User: The target is a tetratricopeptide repeat family protein from an uncultured Gammaproteobacteria bacterium.

Target sequence: MLKADKNNCRIAASLIGNFYLHGKYGVKKDVNETIYWHRKAFFENEDIDAGLDLAIFYKNLAIKNKDNALHKKSIEVYQKMPPSTIISLLLH

Starting minibinder sequence: SPEEILNKLIKAFKKLKGKSIKALKKLLELVIEFAAYVQKFVVELYEDEEEDEEDEELEEEYFEILDELDDLILKIKDAIKKKKKKKAKKKKKQ

Predicted complex (target, then binder):
């Protein structure tokens, strides 16, 4: 397998998730497909940008549906991102 | 107060906007940690069954802060993307 092919596969998951998020290229907006592909991009391919989009998407859906389980899923995504070691930025 | 912390994070982004990708990533990590913290507080309000009008007003305040944090996250993400594009373009010109 070539390195370029692996990078294209990683990018493809987040792109497909965005297609369903925005209803692009003939696909209809679909909550479950958006979640599936963004989760794949973040958890399998370490796509941090997809993880940010996923956490925001879960939060917005949680507010809309008044669903605490979705809030907890959003928090879980944030907590699985690399931890910050820069407390000094808070002091400025 | 959560609003004060939000304002400090917004100020930090304005100072770091022209700086390195590394500095922007570190700020993004901090904003993410704070967003998770605020959202945890919302979860705790919902799990407290003693609801009153003060809780509803506080909930609405936290939703506004979360929306502003989402906007800040997206702005930092976009700033990092733009810097990566500029660096890639510069290397190809060599």
């Amino acid at each position: 397998m070539l390195k370029a092919d692996k990078n294209n596969c990683r990018i493809a998951a987040s792109l497909i998730g965005n297609f369903y998020l925005h209803g692009k290229y003939g696909v209809k907006k679909d909550v479950n497909e958006t979640i599936y592909w963004h989760r794949k991009a973040f958890f399998e391919n370490e796509d941090i940008d997809a993880g940010l989009d996923l956490a925001i998407f879960y939060k917005n859906l949680a507010i809309k549906n008044k669903d605490n389980a979705l809030h907890k899923k959003s928090i879980e995504v944030y907590q699985k991102m690399p931890p910050s070691t820069i407390i000094s930025l808070l002091l400025h | 107060s959560p609003e004060e912390i939000l304002n400090k994070l917004i100020k930090a982004f304005k100072k770091l906007k022209g700086k390195s990708i590394k500095a922007l990533k570190k700020l993004l990590e901090l904003v993410i940690e704070f967003a998770a913290y605020v959202q945890k507080f919302v979860v705790e309000l919902y799990e407290d069954e003693e609801e009153d009008e003060e809780d509803e007003e506080l909930e609405e305040e936290y939703f506004e802060i979360l929306d502003e944090l989402d906007d800040l996250i997206l702005k930092i993400k976009d700033a990092i993307k733009k810097k990566k594009k500029k660096k890639a373009k510069k290397k190809k010109k060599q």

Reply: Every structure and outcome here reflects a prediction of the interface, not a laboratory measurement.

User: Does the variant with E29A and V43L gain or lose affinity for the target?

Reply: It loses predicted affinity, so the starting design remains the current lead. Both substitutions sit in binder helix 2. Glu29 grazes the target's Pro82, Pro83 and Ser84, while alanine grazes its Thr85. Binder Leu43 keeps valine's packing against target Asn68, His71 and Lys72 and adds Ile75, but loses a backbone hydrogen bond to Asn68. Either substitution could be responsible.

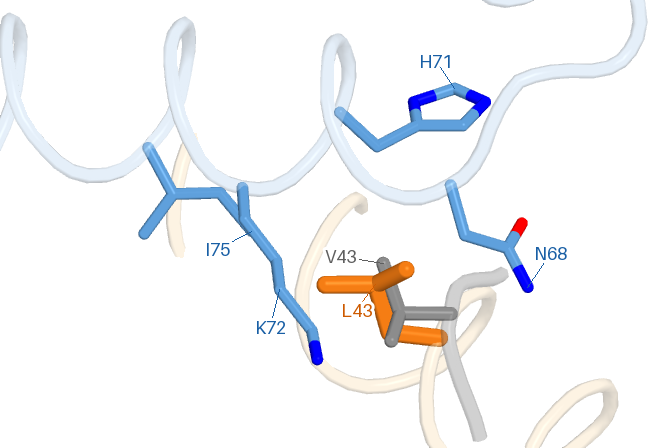
V43L beside target Asn68, His71, Lys72 and Ile75, with the old side chain gray, the new one orange and target residues blue. Each close-up shows one of several predicted models, with close polar atoms joined by dashes; the text counts only contacts that most of the models share.

User: In what direction, if any, would V43I move binding?

Reply: Upward, in the prediction, making this the current lead. Isoleucine still rests against target Asn68, His71 and Lys72, without the backbone hydrogen bond. Binder Tyr46 gains a hydrogen bond to target His71, and binder Ala36 reaches target Ile75, though contacts elsewhere with target Leu52 and Lys72 drop out. Adding bulk while keeping valine's branching near the backbone may suit this patch.

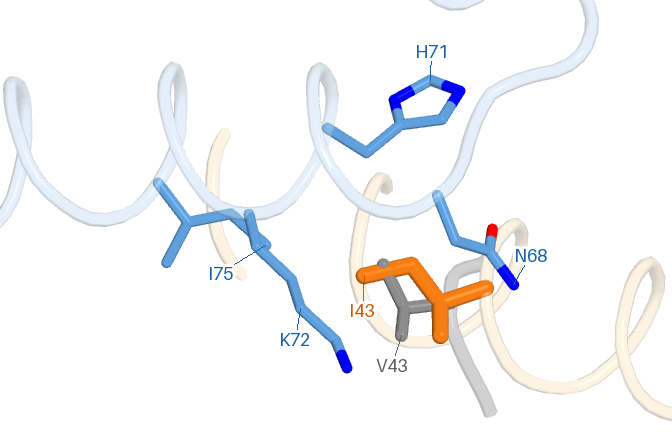
V43I beside target Asn68, His71, Lys72 and Ile75.

User: Is the variant with F63E and D70S worse at binding than the current lead?

Reply: No, it's predicted to be better, and both helix 3 substitutions carry forward. Binder Glu63 keeps phenylalanine's contact with target Ile63 and forms a salt bridge to target Lys66, as binder Glu59 now does too. Binder Ser70 stays against target Ile56, trading aspartate's salt bridge with target Lys59 for a hydrogen bond. The new charge pairing plausibly helps, but neither substitution is isolated.

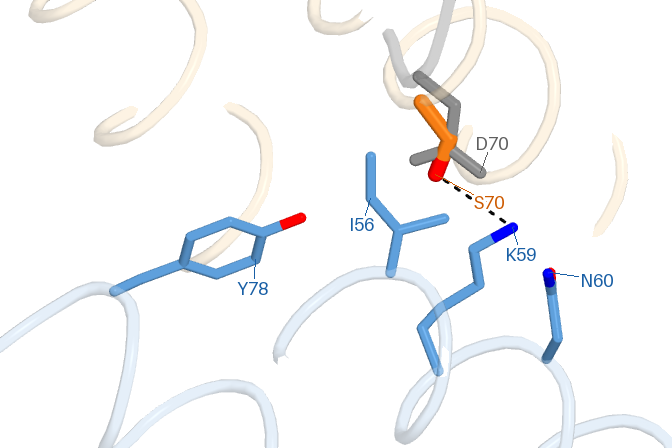
D70S near target Ile56, Lys59, Asn60 and Tyr78.

User: Tell me whether the K81R variant gains or loses affinity.

Reply: Neither; predicted affinity is about the same, and the current lead stays. Lys81, in binder helix 3, lies against target Asp49, whereas arginine finds no lasting partner. That contact appears dispensable.

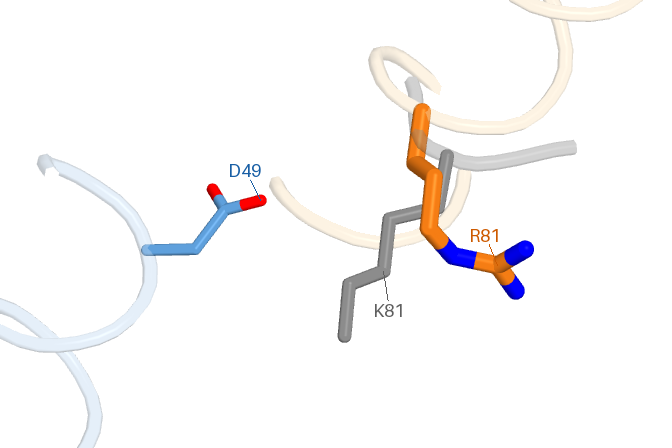
K81R near target Asp49.

User: Which way, if any, would K25V, S70A and K77R move binding?

Reply: Upward, as modelled, and all three enter the current lead. In binder helix 2, Lys25 has no stable contact, but valine nestles against target Ser84, Ile87 and Ser88. Binder Ala70 keeps target Ile56 while giving up the hydrogen bond to Lys59. Binder Arg77, in helix 3, retains lysine's contact with target Leu52 and forms salt bridges to both Asp49 and Asp53, where lysine bridges only Asp53. Binder Ile80 and Lys84 also pick up target Leu91. Added nonpolar packing and arginine's broader charged group could both contribute.

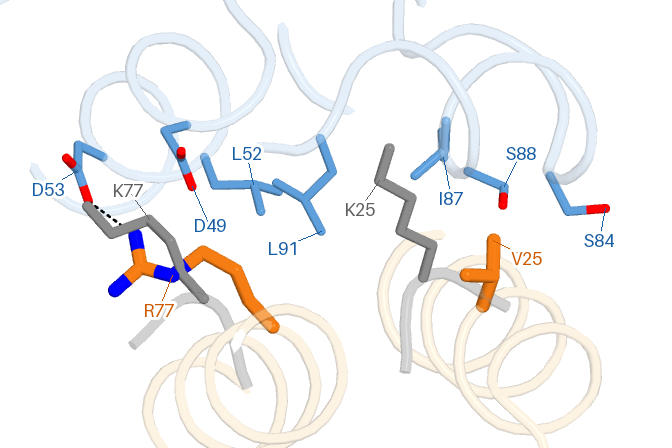
K77R and K25V with target Asp49, Leu52, Asp53, Ser84, Ile87 and Ser88.

User: Does the variant with I32M and A70S bind worse than the current lead?

Reply: No, they're predicted to be comparable, and neither substitution is kept. In binder helix 2, Met32 preserves isoleucine's contacts with target Leu52 and Tyr78 and extends to Met81. Binder Ser70 restores the hydrogen bond to target Lys59. Losses elsewhere, including binder Glu29's hydrogen bond to the backbone of target Ser84, may offset these additions.

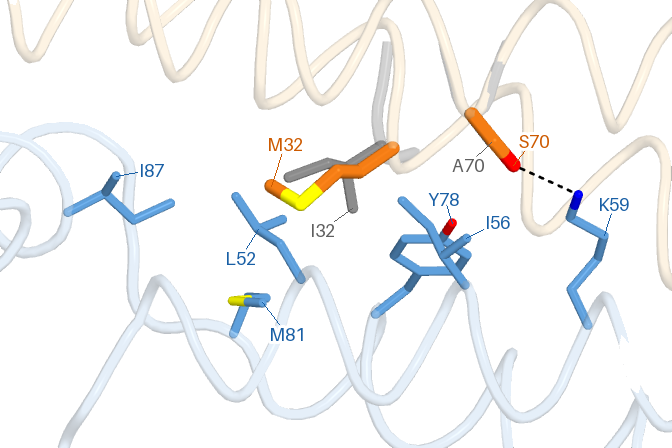
I32M and A70S with target Leu52, Ile56, Lys59, Tyr78 and Met81.

User: Does combining K26I, I32M and Q39L gain or lose affinity?

Reply: It loses a great deal of predicted affinity and is set aside. The variant cannot be placed reliably, so its contacts are unknown. In the current lead's helix 2, Lys26 only brushes target Ser84, and Ile32 meets target Leu52 and Tyr78. Binder Gln39 fits among target Lys59, His71 and Ile75, hydrogen bonding to His71 and Ser74. Leucine's side chain cannot make those bonds, so Q39L is a suspect, though this variant doesn't separate the three.

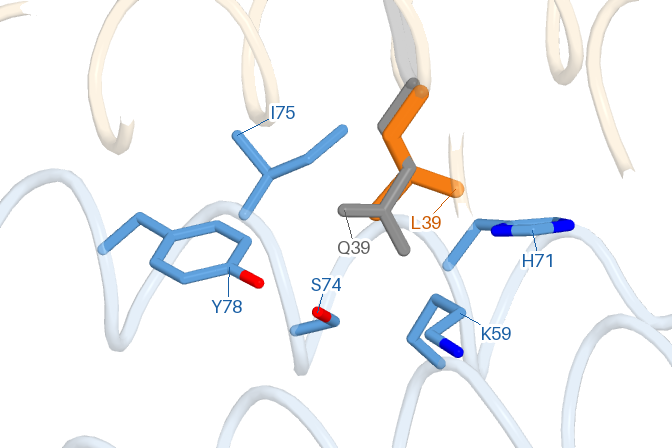
Q39L laid onto the earlier design's pose, near target Lys59, His71, Ser74 and Ile75.

User: In what direction, if any, would K40N move binding?

Reply: No direction; predicted binding stays roughly put, and lysine remains. Lys40, in binder helix 2, leans on target Ile75, which the shorter asparagine hardly reaches. This packing seems to contribute little.

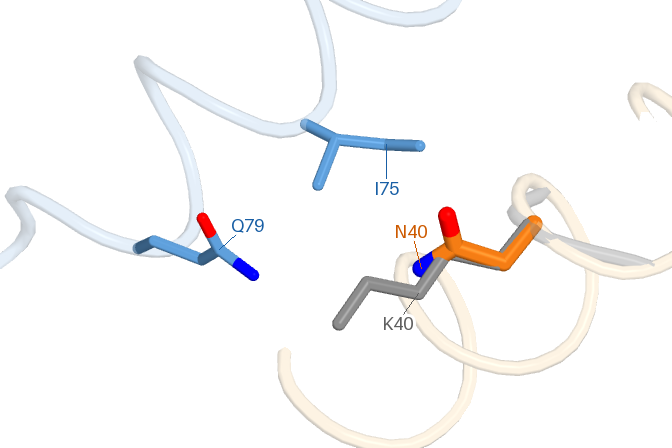
K40N near target Ile75 and Gln79.

User: Is the variant with E29S and L66I a weaker binder than the current lead?

Reply: Yes, it's predicted to be weaker, so it is dropped. Binder Glu29 hydrogen bonds to the backbone of target Ser84, while serine sits against target Pro83 instead. Binder Val25 also exchanges target Ser84 and Ser88 for Ile86. In binder helix 3, Ile66 touches target Lys59 just as leucine does. The rearrangement around target Ser84 may be the cost, but L66I could share the blame.

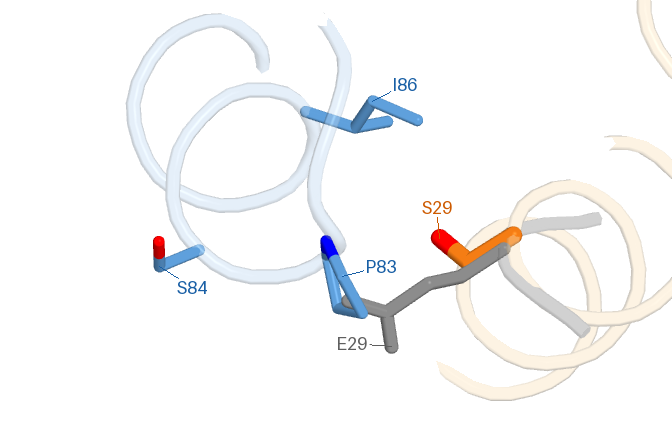
E29S near target Pro83, Ser84 and Ile86.

User: Tell me whether the variant with I43R, Y46W and A70V gains or loses affinity.

Reply: It loses heavily in the prediction, with no dependable binding arrangement, and the current lead stands. There, binder Ile43 contacts target Asn68, His71 and Lys72. Its helix 2 neighbor Tyr46 lies against target Lys66, Asn68 and His71, and binder Ala70 meets target Ile56. Each replacement is larger, so crowding is plausible, although no single substitution can be blamed.

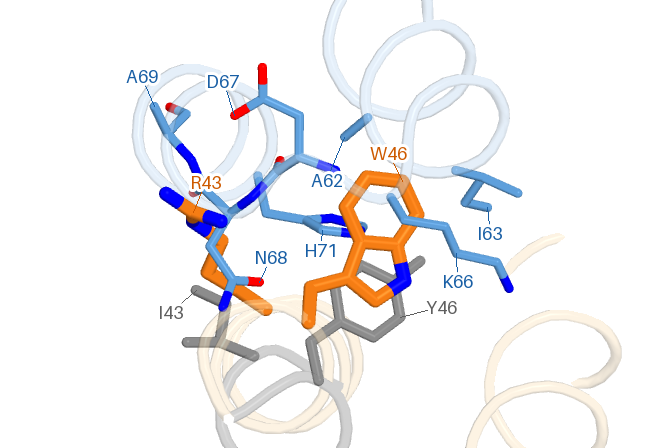
Y46W and I43R laid onto the earlier design's pose, near target Lys66, Asn68 and His71.

User: Which way, if any, would Q39L alone move binding?

Reply: Sharply downward, as computed, so glutamine stays. The leucine variant has no trustworthy placement, and this substitution is enough to account for the earlier loss alongside K26I and I32M. Since leucine is similar in size but nonpolar, the likely cause is losing the amide's hydrogen bonds to target His71 and Ser74.

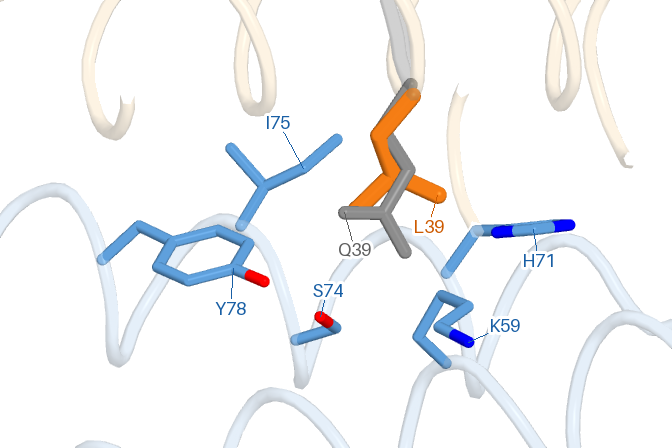
Q39L overlaid on the earlier design's pose, with target Lys59, His71, Ser74, Ile75 and Tyr78.

User: Is the A70S variant worse at binding than the current lead?

Reply: No, their predicted binding is comparable, and alanine stays. Both side chains touch target Ile56, and serine adds a hydrogen bond to target Lys59. That bond may only repay the cost of taking the hydroxyl out of water.

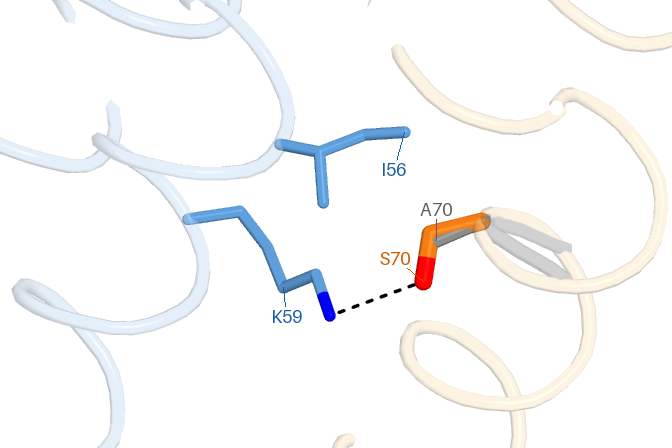
A70S beside target Ile56 and Lys59.

User: Does pairing A36I with A70S gain or lose affinity?

Reply: Neither; modelled affinity is essentially unchanged, and the pair is not kept. In binder helix 2, Ile36 meets target Tyr78 as alanine does, while binder Ser70 again bonds to target Lys59. Binder Glu29, Ile32 and Ala35 lose interactions with target Ser84, Leu52 and Tyr78, respectively. The extra bulk seems tolerated without benefit.

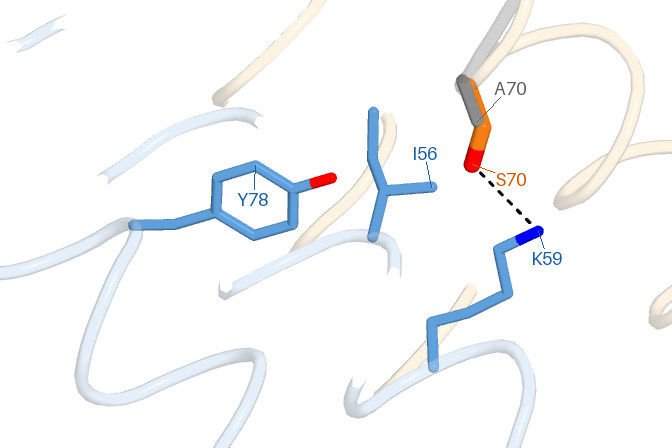
A70S with target Ile56, Lys59 and Tyr78.

User: In what direction, if any, would Q39N with Y46E move binding?

Reply: Far downward, by prediction, leaving no credible complex and the current lead unchanged. Binder Gln39 and Tyr46 both hydrogen bond to target His71. Asparagine keeps an amide but may be too short, and glutamate lacks the ring that rests on target Lys66, Asn68 and His71. Either or both could explain the loss.

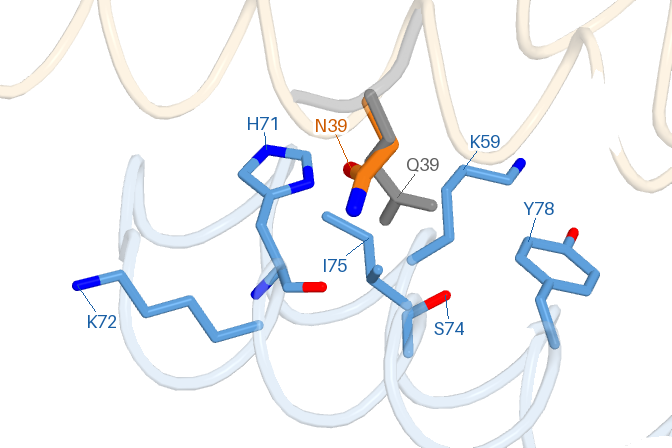
Q39N laid onto the earlier design's pose, near target Lys59, His71, Ser74 and Ile75.

User: Does the variant with D67Y and I73V bind worse than the current lead?

Reply: Yes, it's predicted to be far worse and is discarded, with its position on the target unresolved. In binder helix 3, Asp67 forms a salt bridge with target Lys59, and Ile73 sits against target Leu52 and Tyr78. Tyrosine removes the charge and valine trims the nonpolar surface, so both are plausible causes.

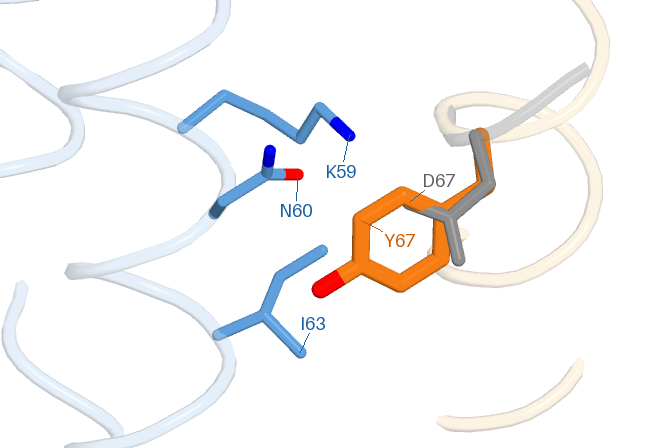
D67Y laid onto the earlier design's pose, near target Lys59, Asn60 and Ile63.

User: Tell me whether the K26I variant gains or loses affinity.

Reply: Neither; expected affinity is about level, so lysine remains. Both side chains merely skim target Ser84. Binder Glu29 loses its hydrogen bond to that residue's backbone, suggesting the bond is not essential by itself.

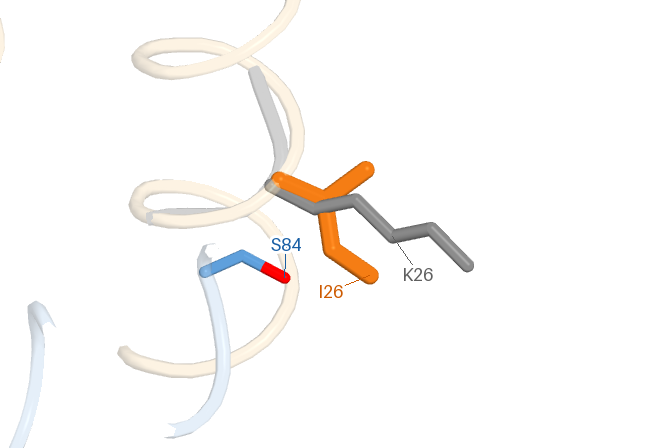
K26I near target Ser84.

User: Which way, if any, would Y46F move binding?

Reply: Steeply downward, in the prediction, so tyrosine stays. Binder Tyr46 contacts target Lys66, Asn68 and His71 and hydrogen bonds to His71, whereas phenylalanine holds no consistent contact. The binder shifts, and its Val25 and Glu29 lose interactions around target Ser84. Only a hydroxyl is removed, suggesting that its hydrogen bond helps position the whole binder.

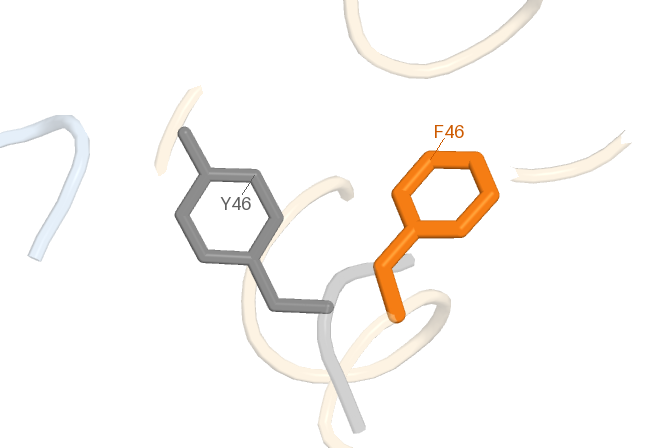
Y46F with the old binder laid onto the new pose, and no target residue close enough to draw.

User: Is the variant with V25F, D67V and R77K worse at binding than the current lead?

Reply: Yes, much worse as modelled, with no reliable pose, and it is not adopted. Phenylalanine may crowd target Ser84, Ile87 and Ser88, where binder Val25 fits. D67V removes the charge that pairs with target Lys59, and lysine may not span target Asp49 and Asp53 as binder Arg77 does. Their separate effects are unknown.

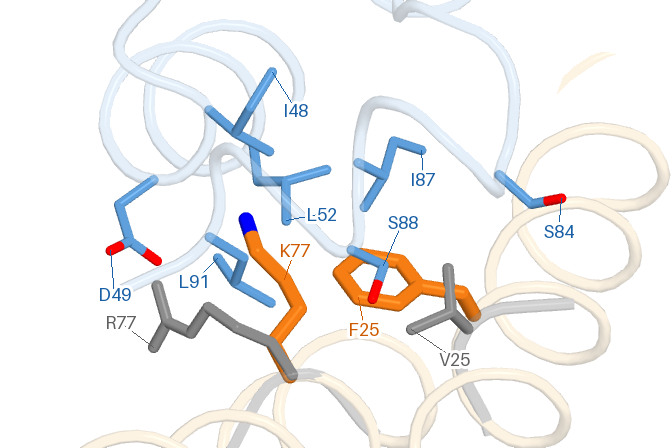
R77K and V25F laid onto the earlier design's pose, with target Asp49, Leu52, Ser84, Ile87 and Ser88.

User: Which design is best overall, and what does this target want from a binder?

Reply: The best carries K25V, V43I, F63E, D70A and K77R, and is predicted to bind far better than the start, with a confidently modelled interface.

Final sequence: SPEEILNKLIKAFKKLKGKSIKALVKLLELVIEFAAYVQKFVIELYEDEEEDEEDEELEEEYEEILDELADLILKIRDAIKKKKKKKAKKKKKQ

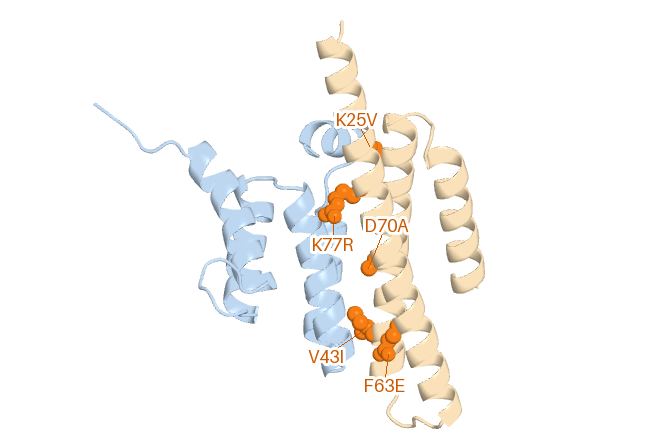
The final complex, with the target pale blue, the binder pale orange and side chains that differ from the start as orange spheres.

The predictions most clearly favor binder Gln39 and Tyr46, which both hydrogen bond to target His71, with the glutamine also reaching target Ser74. A similarly sized nonpolar replacement at either position is very costly. Between them, isoleucine is preferred over valine at binder position 43.

They also favor nonpolar packing from binder Ile32 and Ile73 against target Leu52 and Tyr78, and from binder Val25 near target Ile87. Complementary charges complete the surface: binder Glu63 faces target Lys66, binder Asp67 faces target Lys59, and binder Arg77 faces target Asp49 and Asp53. These preferences are less certain because they come from combined substitutions.

Binder position 70 accepts small alanine or serine, and positions 26, 40 and 81 tolerate the substitutions tried. The predictions argue against removing the polar groups at 39 and 46, and suggest caution with binder Glu29 and Asp67, since every combination replacing either fares worse. An extra contact alone does not guarantee better predicted binding.